The target was an antibiotic acetyltransferase from Bacillota.

Target sequence: MKWRKINKHNDTFYVNITDFNCVSVGKGTYGPIDVLINVDKYKLNIGNYCSIADDVRFILSSDHPLHRISTYPFNEKIFGELGTSAVSKGDIIVHDDVWIGTRSIILSGVEIGQGAVIAAGSIVTKDVPPYAIVAGIPAKIVKYRFSEDLIKELLKIDFSKIDDDLIKENKVLFNENIESVIQIKKIQNRWEWTAK

Starting nanobody binder, numbered sequentially along the chain: QVQLVETGGGLVQPGGSLRLSCTASGFRGRFYLMTWYRQAPGKQRELVAVIVAGLPIINYTDSVRGRFTISRDNTKNMVYLQMNSLKPEDTAVYYCNVRGSDSWGQGTQVTVSS

All structures were predictions, and every effect on binding was computed from them rather than measured.

## Trial 1: G100V

G100V, in the binder's CDR3, was likely a setback. Valine adds bulk and restricts a backbone that glycine leaves flexible. Neither the starting design nor the variant could be placed reliably on the target, however, so no contact explained the result.

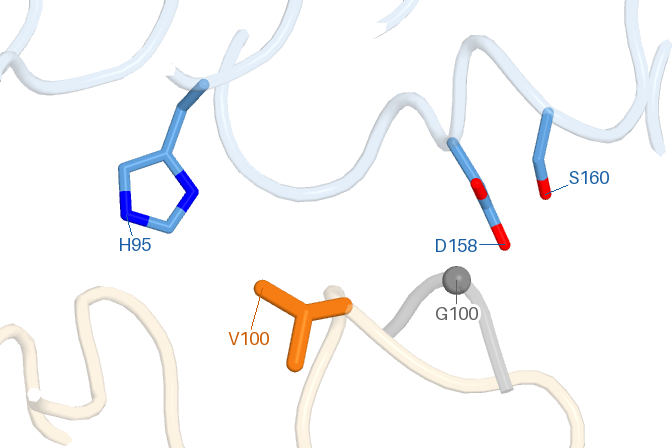
G100V near target His95, Asp158 and Ser160, with the old side chain gray, the new one orange and target residues blue. Dashes in these pictures mark polar contacts in a single prediction; the text goes by what most predictions agree on, which may be fewer bonds.

## Trial 2: R99N

The R99N variant, also altered in CDR3, was set against the starting design, and its predicted binding was inferior. A long, positive side chain became a short, neutral one. Both poses were uncertain, leaving the cause unknown.

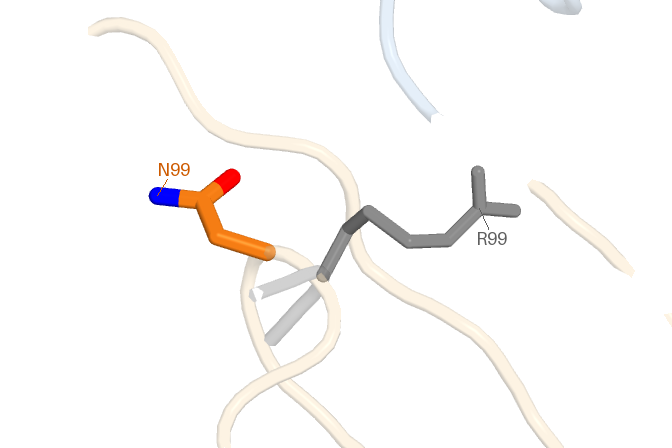
R99N, with the old binder laid onto the new pose and no target residue near enough to draw.

## Trial 3: I57L

With I57L in CDR2, predicted affinity increased greatly. A credible pose emerged, with Leu57 resting against Pro130 in a target loop. Leucine branches farther from the backbone than isoleucine, and that shape may have fitted the nonpolar proline ring better. This became the best design so far.

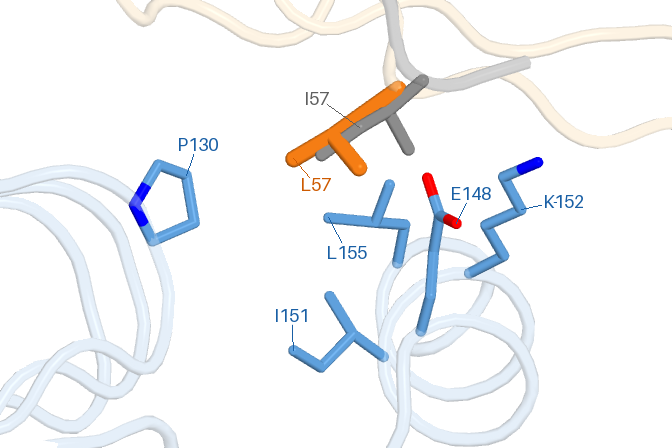
I57L with target Pro130, Glu148, Ile151, Lys152 and Leu155.

## Trial 4: F31I

F31I, in the binder's CDR1, sharply weakened modelled binding. Phe31 had made a backbone hydrogen bond to target Glu111 and lain against Glu111, Gly113, Asp127, Val128 and Pro129. With isoleucine, the complex no longer had a dependable pose. A side chain branching right beside the backbone may have been awkward among these loops.

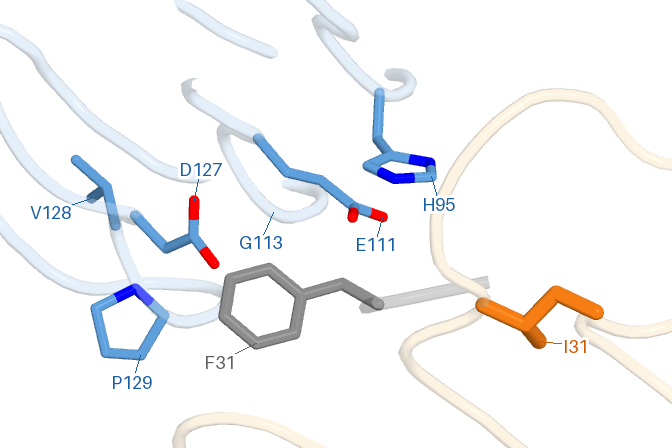
F31I with target His95, Glu111, Gly113, Asp127, Val128 and Pro129.

## Trial 5: Y32A

Predicted binding with Y32A improved. In CDR1, Tyr32 had leaned on target Ile93 and His95, whereas alanine only grazed His95 and Glu111. Since less contact served better, the ring may have hindered the loop from settling. The replacement was carried forward alongside I57L.

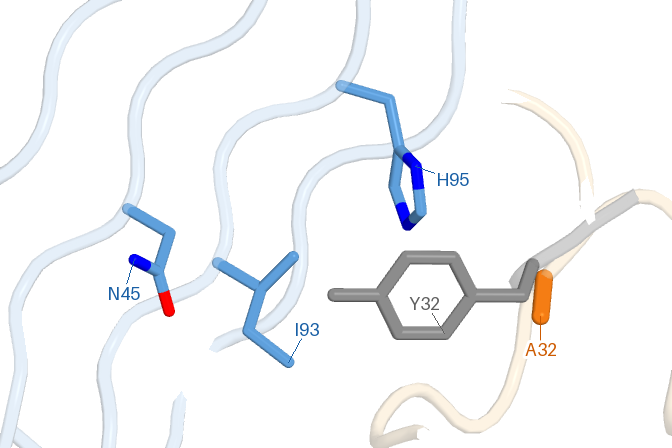
Y32A with target Asn45, Ile93 and His95.

## Trial 6: L33I

L33I, at the next CDR1 position, was likely an improvement. Leu33 had touched Leu155 on a target helix, while Ile33 met Gln114 in a loop. Hydrogen bonds also appeared from binder Arg28 to target Asn45 and from binder Tyr37 to target Lys161, suggesting that the new shape adjusted the wider fit. The replacement was kept.

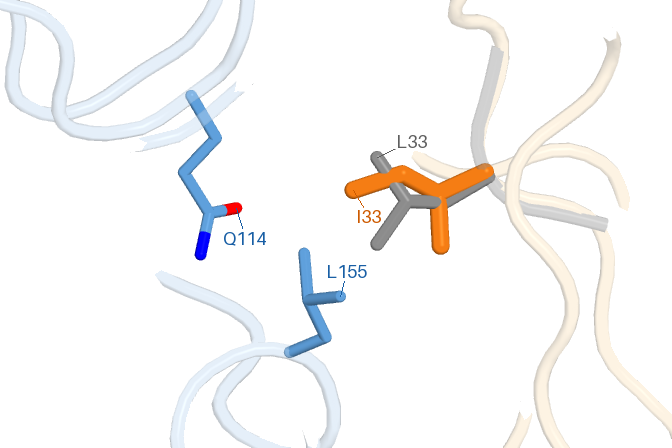
L33I with target Gln114 and Leu155.

## Trial 7: G29N

The G29N variant was compared with the best design so far, and its computed binding was inferior. Gly29 in CDR1 had brushed target Ile93 and Glu111. Asparagine pressed against Ile93, while hydrogen bonds were lost from binder Arg28 to target Asn45 and from binder Gln44 to the target's Trp193 backbone. A polar side chain may have been a poor neighbor for isoleucine, or the loop may have needed glycine's flexibility.

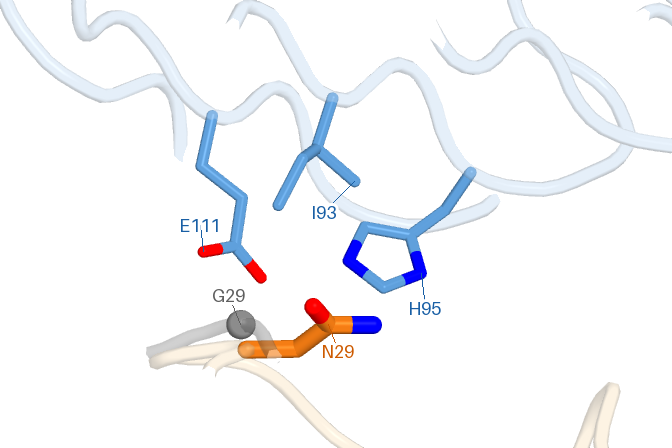
G29N with target Ile93, His95 and Glu111.

## Trial 8: R28K

With R28K in CDR1, expected affinity stayed about the same. Arg28 had contacted target Lys43, hydrogen-bonded to Asn45 and formed a salt bridge with Asp91. Lysine kept only the salt bridge, and binder Gln44 lost its bond to target Trp193. Positive charge apparently sufficed here, and the lost bonds seemed dispensable. With no clear gain, arginine stayed.

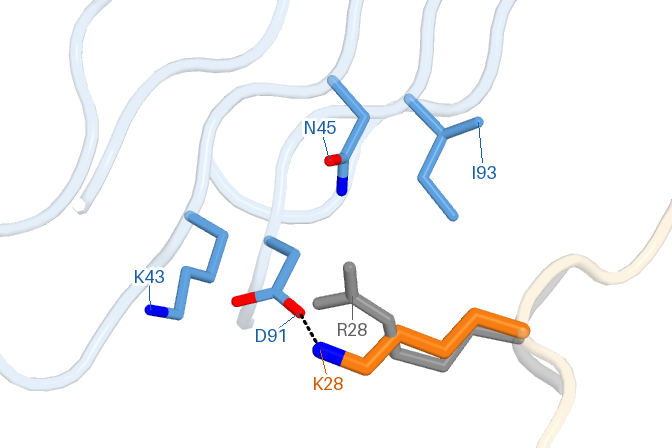
R28K with target Lys43, Asn45, Asp91 and Ile93.

## Trial 9: N59I

N59I, in the binder's CDR2, greatly weakened predicted binding. Asn59 had lain against Lys152 and Lys156 on a target helix, hydrogen-bonding to the Lys152 backbone and to Glu153. Isoleucine preserved the packing but could form neither bond, which probably accounted for much of the decline. Binder Ile33, Tyr37 and Val52 also lost their respective contacts with target Gln114, Lys161 and Leu155.

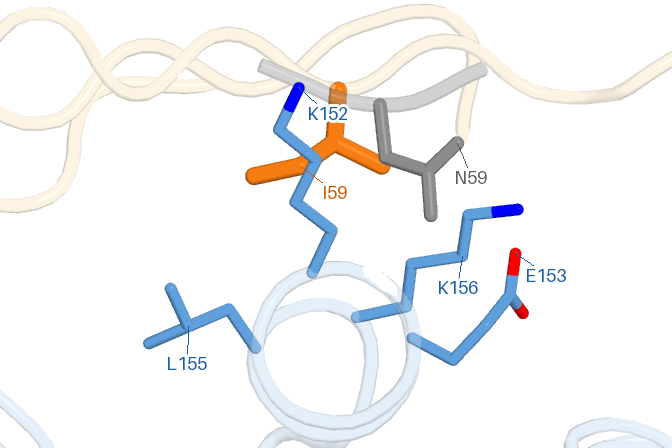
N59I with target Lys152, Glu153, Leu155 and Lys156.

## Trial 10: R99L

Modelled binding with R99L worsened markedly. In the best design so far, Arg99 of CDR3 formed a salt bridge with target Asp158 and hydrogen bonds to the backbone of Leu155 and Ile157. Leucine, lacking charge and side-chain donors, merely rested on Asp158.

Binder Ile33 traded target Gln114 for Leu155, and binder Tyr37 lost its bond to Lys161. New contacts from binder Phe31 to Gly113 and from the Gly100 backbone to Asp158 did not compensate, suggesting that arginine's polar network was an anchor.

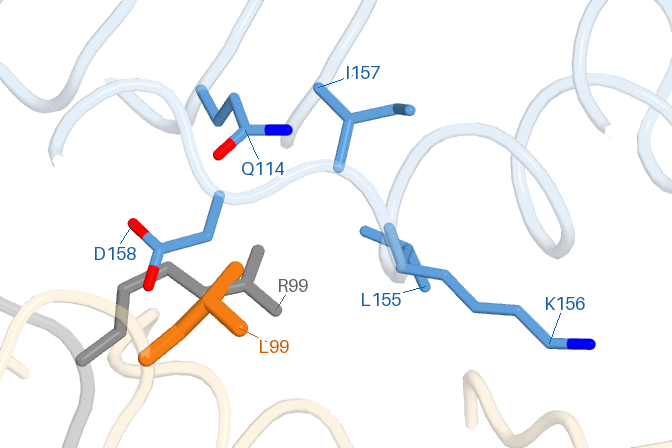
R99L with target Gln114, Leu155, Lys156, Ile157 and Asp158.

## Trial 11: N59D

N59D, in CDR2, was likely a setback. Aspartate kept the packing against target Lys152 and Lys156 and gained a salt bridge with Lys156. However, it lost asparagine's hydrogen bonds and placed negative charge near Glu153. Together with N59I, this suggested that the site needed a hydrogen-bond donor, with the salt bridge perhaps softening the loss.

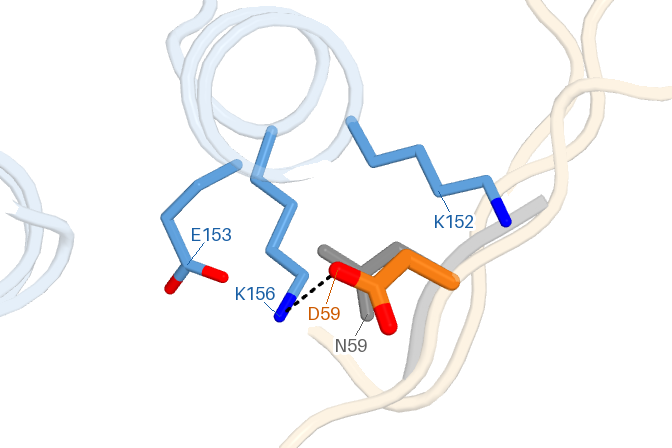
N59D with target Lys152, Glu153 and Lys156.

## Trial 12: F31T

Set against the best design so far, the F31T variant had far inferior predicted binding. Threonine kept the backbone bond from CDR1 to target Glu111 and added a hydrogen bond to His95, but gave up the ring's packing on Glu111 and Asp127 through Pro130.

Binder Ile33, Val52 and Leu55 found new nonpolar contacts, while Arg28 and Gln44 lost their hydrogen bonds. Threonine branches beside the backbone, as isoleucine does, so the two may have shared a problem of shape.

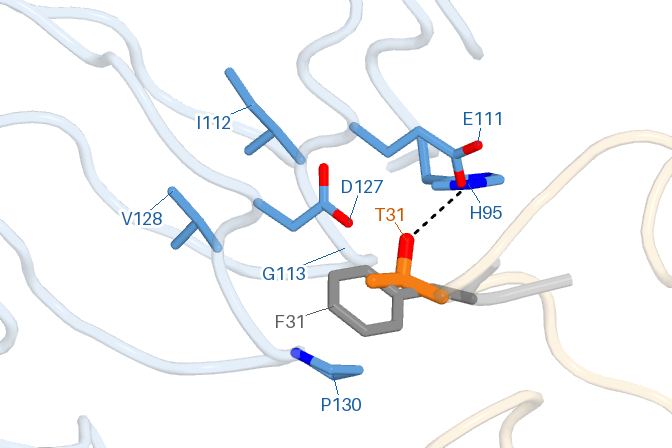
F31T with target His95, Glu111, Ile112, Gly113, Asp127, Val128 and Pro130.

## Trial 13: V52Y

With V52Y in CDR2, computed affinity decreased steeply. Val52 had made a nonpolar contact with target Leu155, whereas the tyrosine variant could not be positioned with confidence. The large ring probably needed more room than this spot offered.

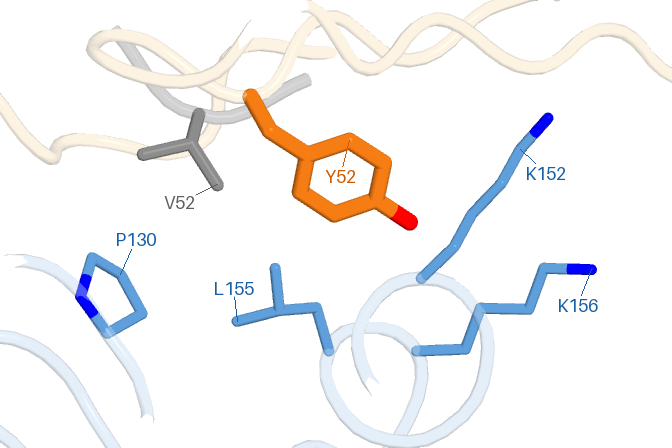
V52Y with target Pro130, Lys152, Leu155 and Lys156.

## Trial 14: F31Y

F31Y, in the binder's CDR1, left predicted binding essentially as it was. Tyrosine reproduced the backbone bond to target Glu111 and the packing on Glu111 and Asp127 through Pro130. Its hydroxyl appeared to be tolerated without contributing, and phenylalanine was retained.

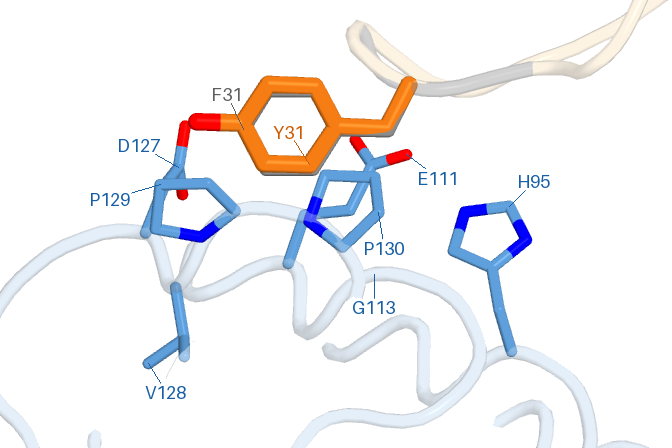
F31Y with target His95, Glu111, Gly113, Asp127, Val128, Pro129 and Pro130.

## Trial 15: F31L

Expected binding with F31L held about level. Leucine kept the backbone bond and packing with target Glu111, but no longer reached Asp127 through Pro130. Binder Arg99 gained a hydrogen bond to target Gln114, binder Arg28 and Arg30 lost contacts with Asn45 and Glu111 respectively, and binder Arg65 moved away from the like-charged Lys185.

The ring was therefore not essential in the models. Because leucine was tolerated and its isomer isoleucine was not, the point of branching seemed more important than aromaticity. The replacement was not adopted.

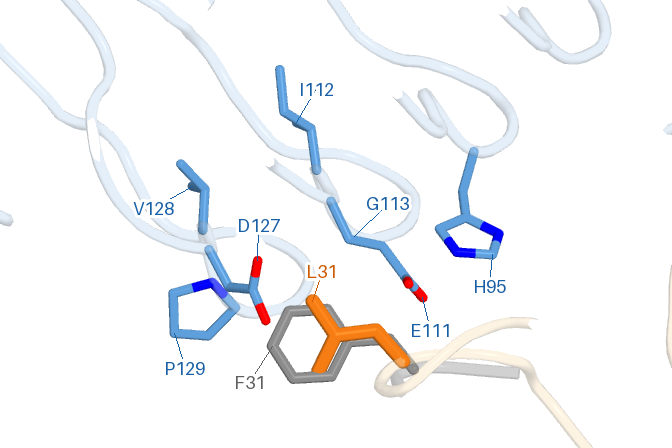
F31L with target His95, Glu111, Ile112, Gly113, Asp127, Val128 and Pro129.

## The final design

The best design overall carried Y32A+L33I+I57L. It had a confidently modelled interface and far better predicted binding than the start.

Final sequence: QVQLVETGGGLVQPGGSLRLSCTASGFRGRFAIMTWYRQAPGKQRELVAVIVAGLPLINYTDSVRGRFTISRDNTKNMVYLQMNSLKPEDTAVYYCNVRGSDSWGQGTQVTVSS

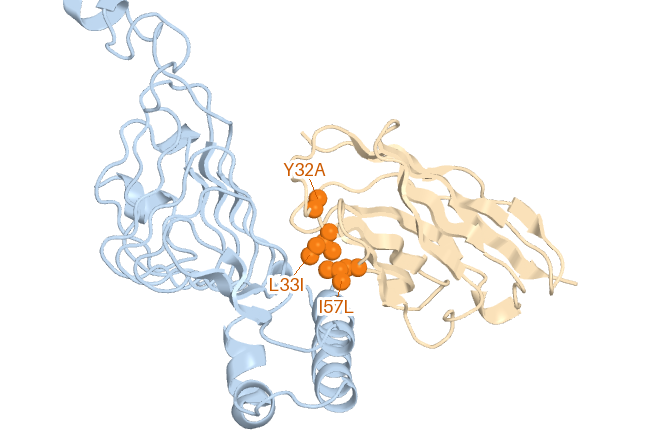
The whole final complex, with the target pale blue, the binder pale orange and the side chains that differ from the start as orange spheres.

Along the target's loops and strands, the predictions favored phenylalanine, tyrosine or leucine at binder position 31, with its backbone bonded to Glu111, and a positive residue at 28 facing Asp91. Binder Arg30 paired with Asp127, though it was never varied. Nearby, glycine was preferred at 29, alanine at 32 and isoleucine at 33.

On and beside the target's helix, they favored a compact nonpolar residue at binder position 52 against Leu155, and leucine at 57, which ended up against Lys152 and Leu155. The main polar anchors appeared to be Asn59, a neutral donor for Glu153 and the Lys152 backbone, and Arg99, which joined Asp158 to the neighboring target backbone through charge and hydrogen bonds.

The predictions argued against branching beside the backbone at binder position 31, large rings at 32 and 52, a nonpolar or acidic side chain at 59, and loss of the charge at 99.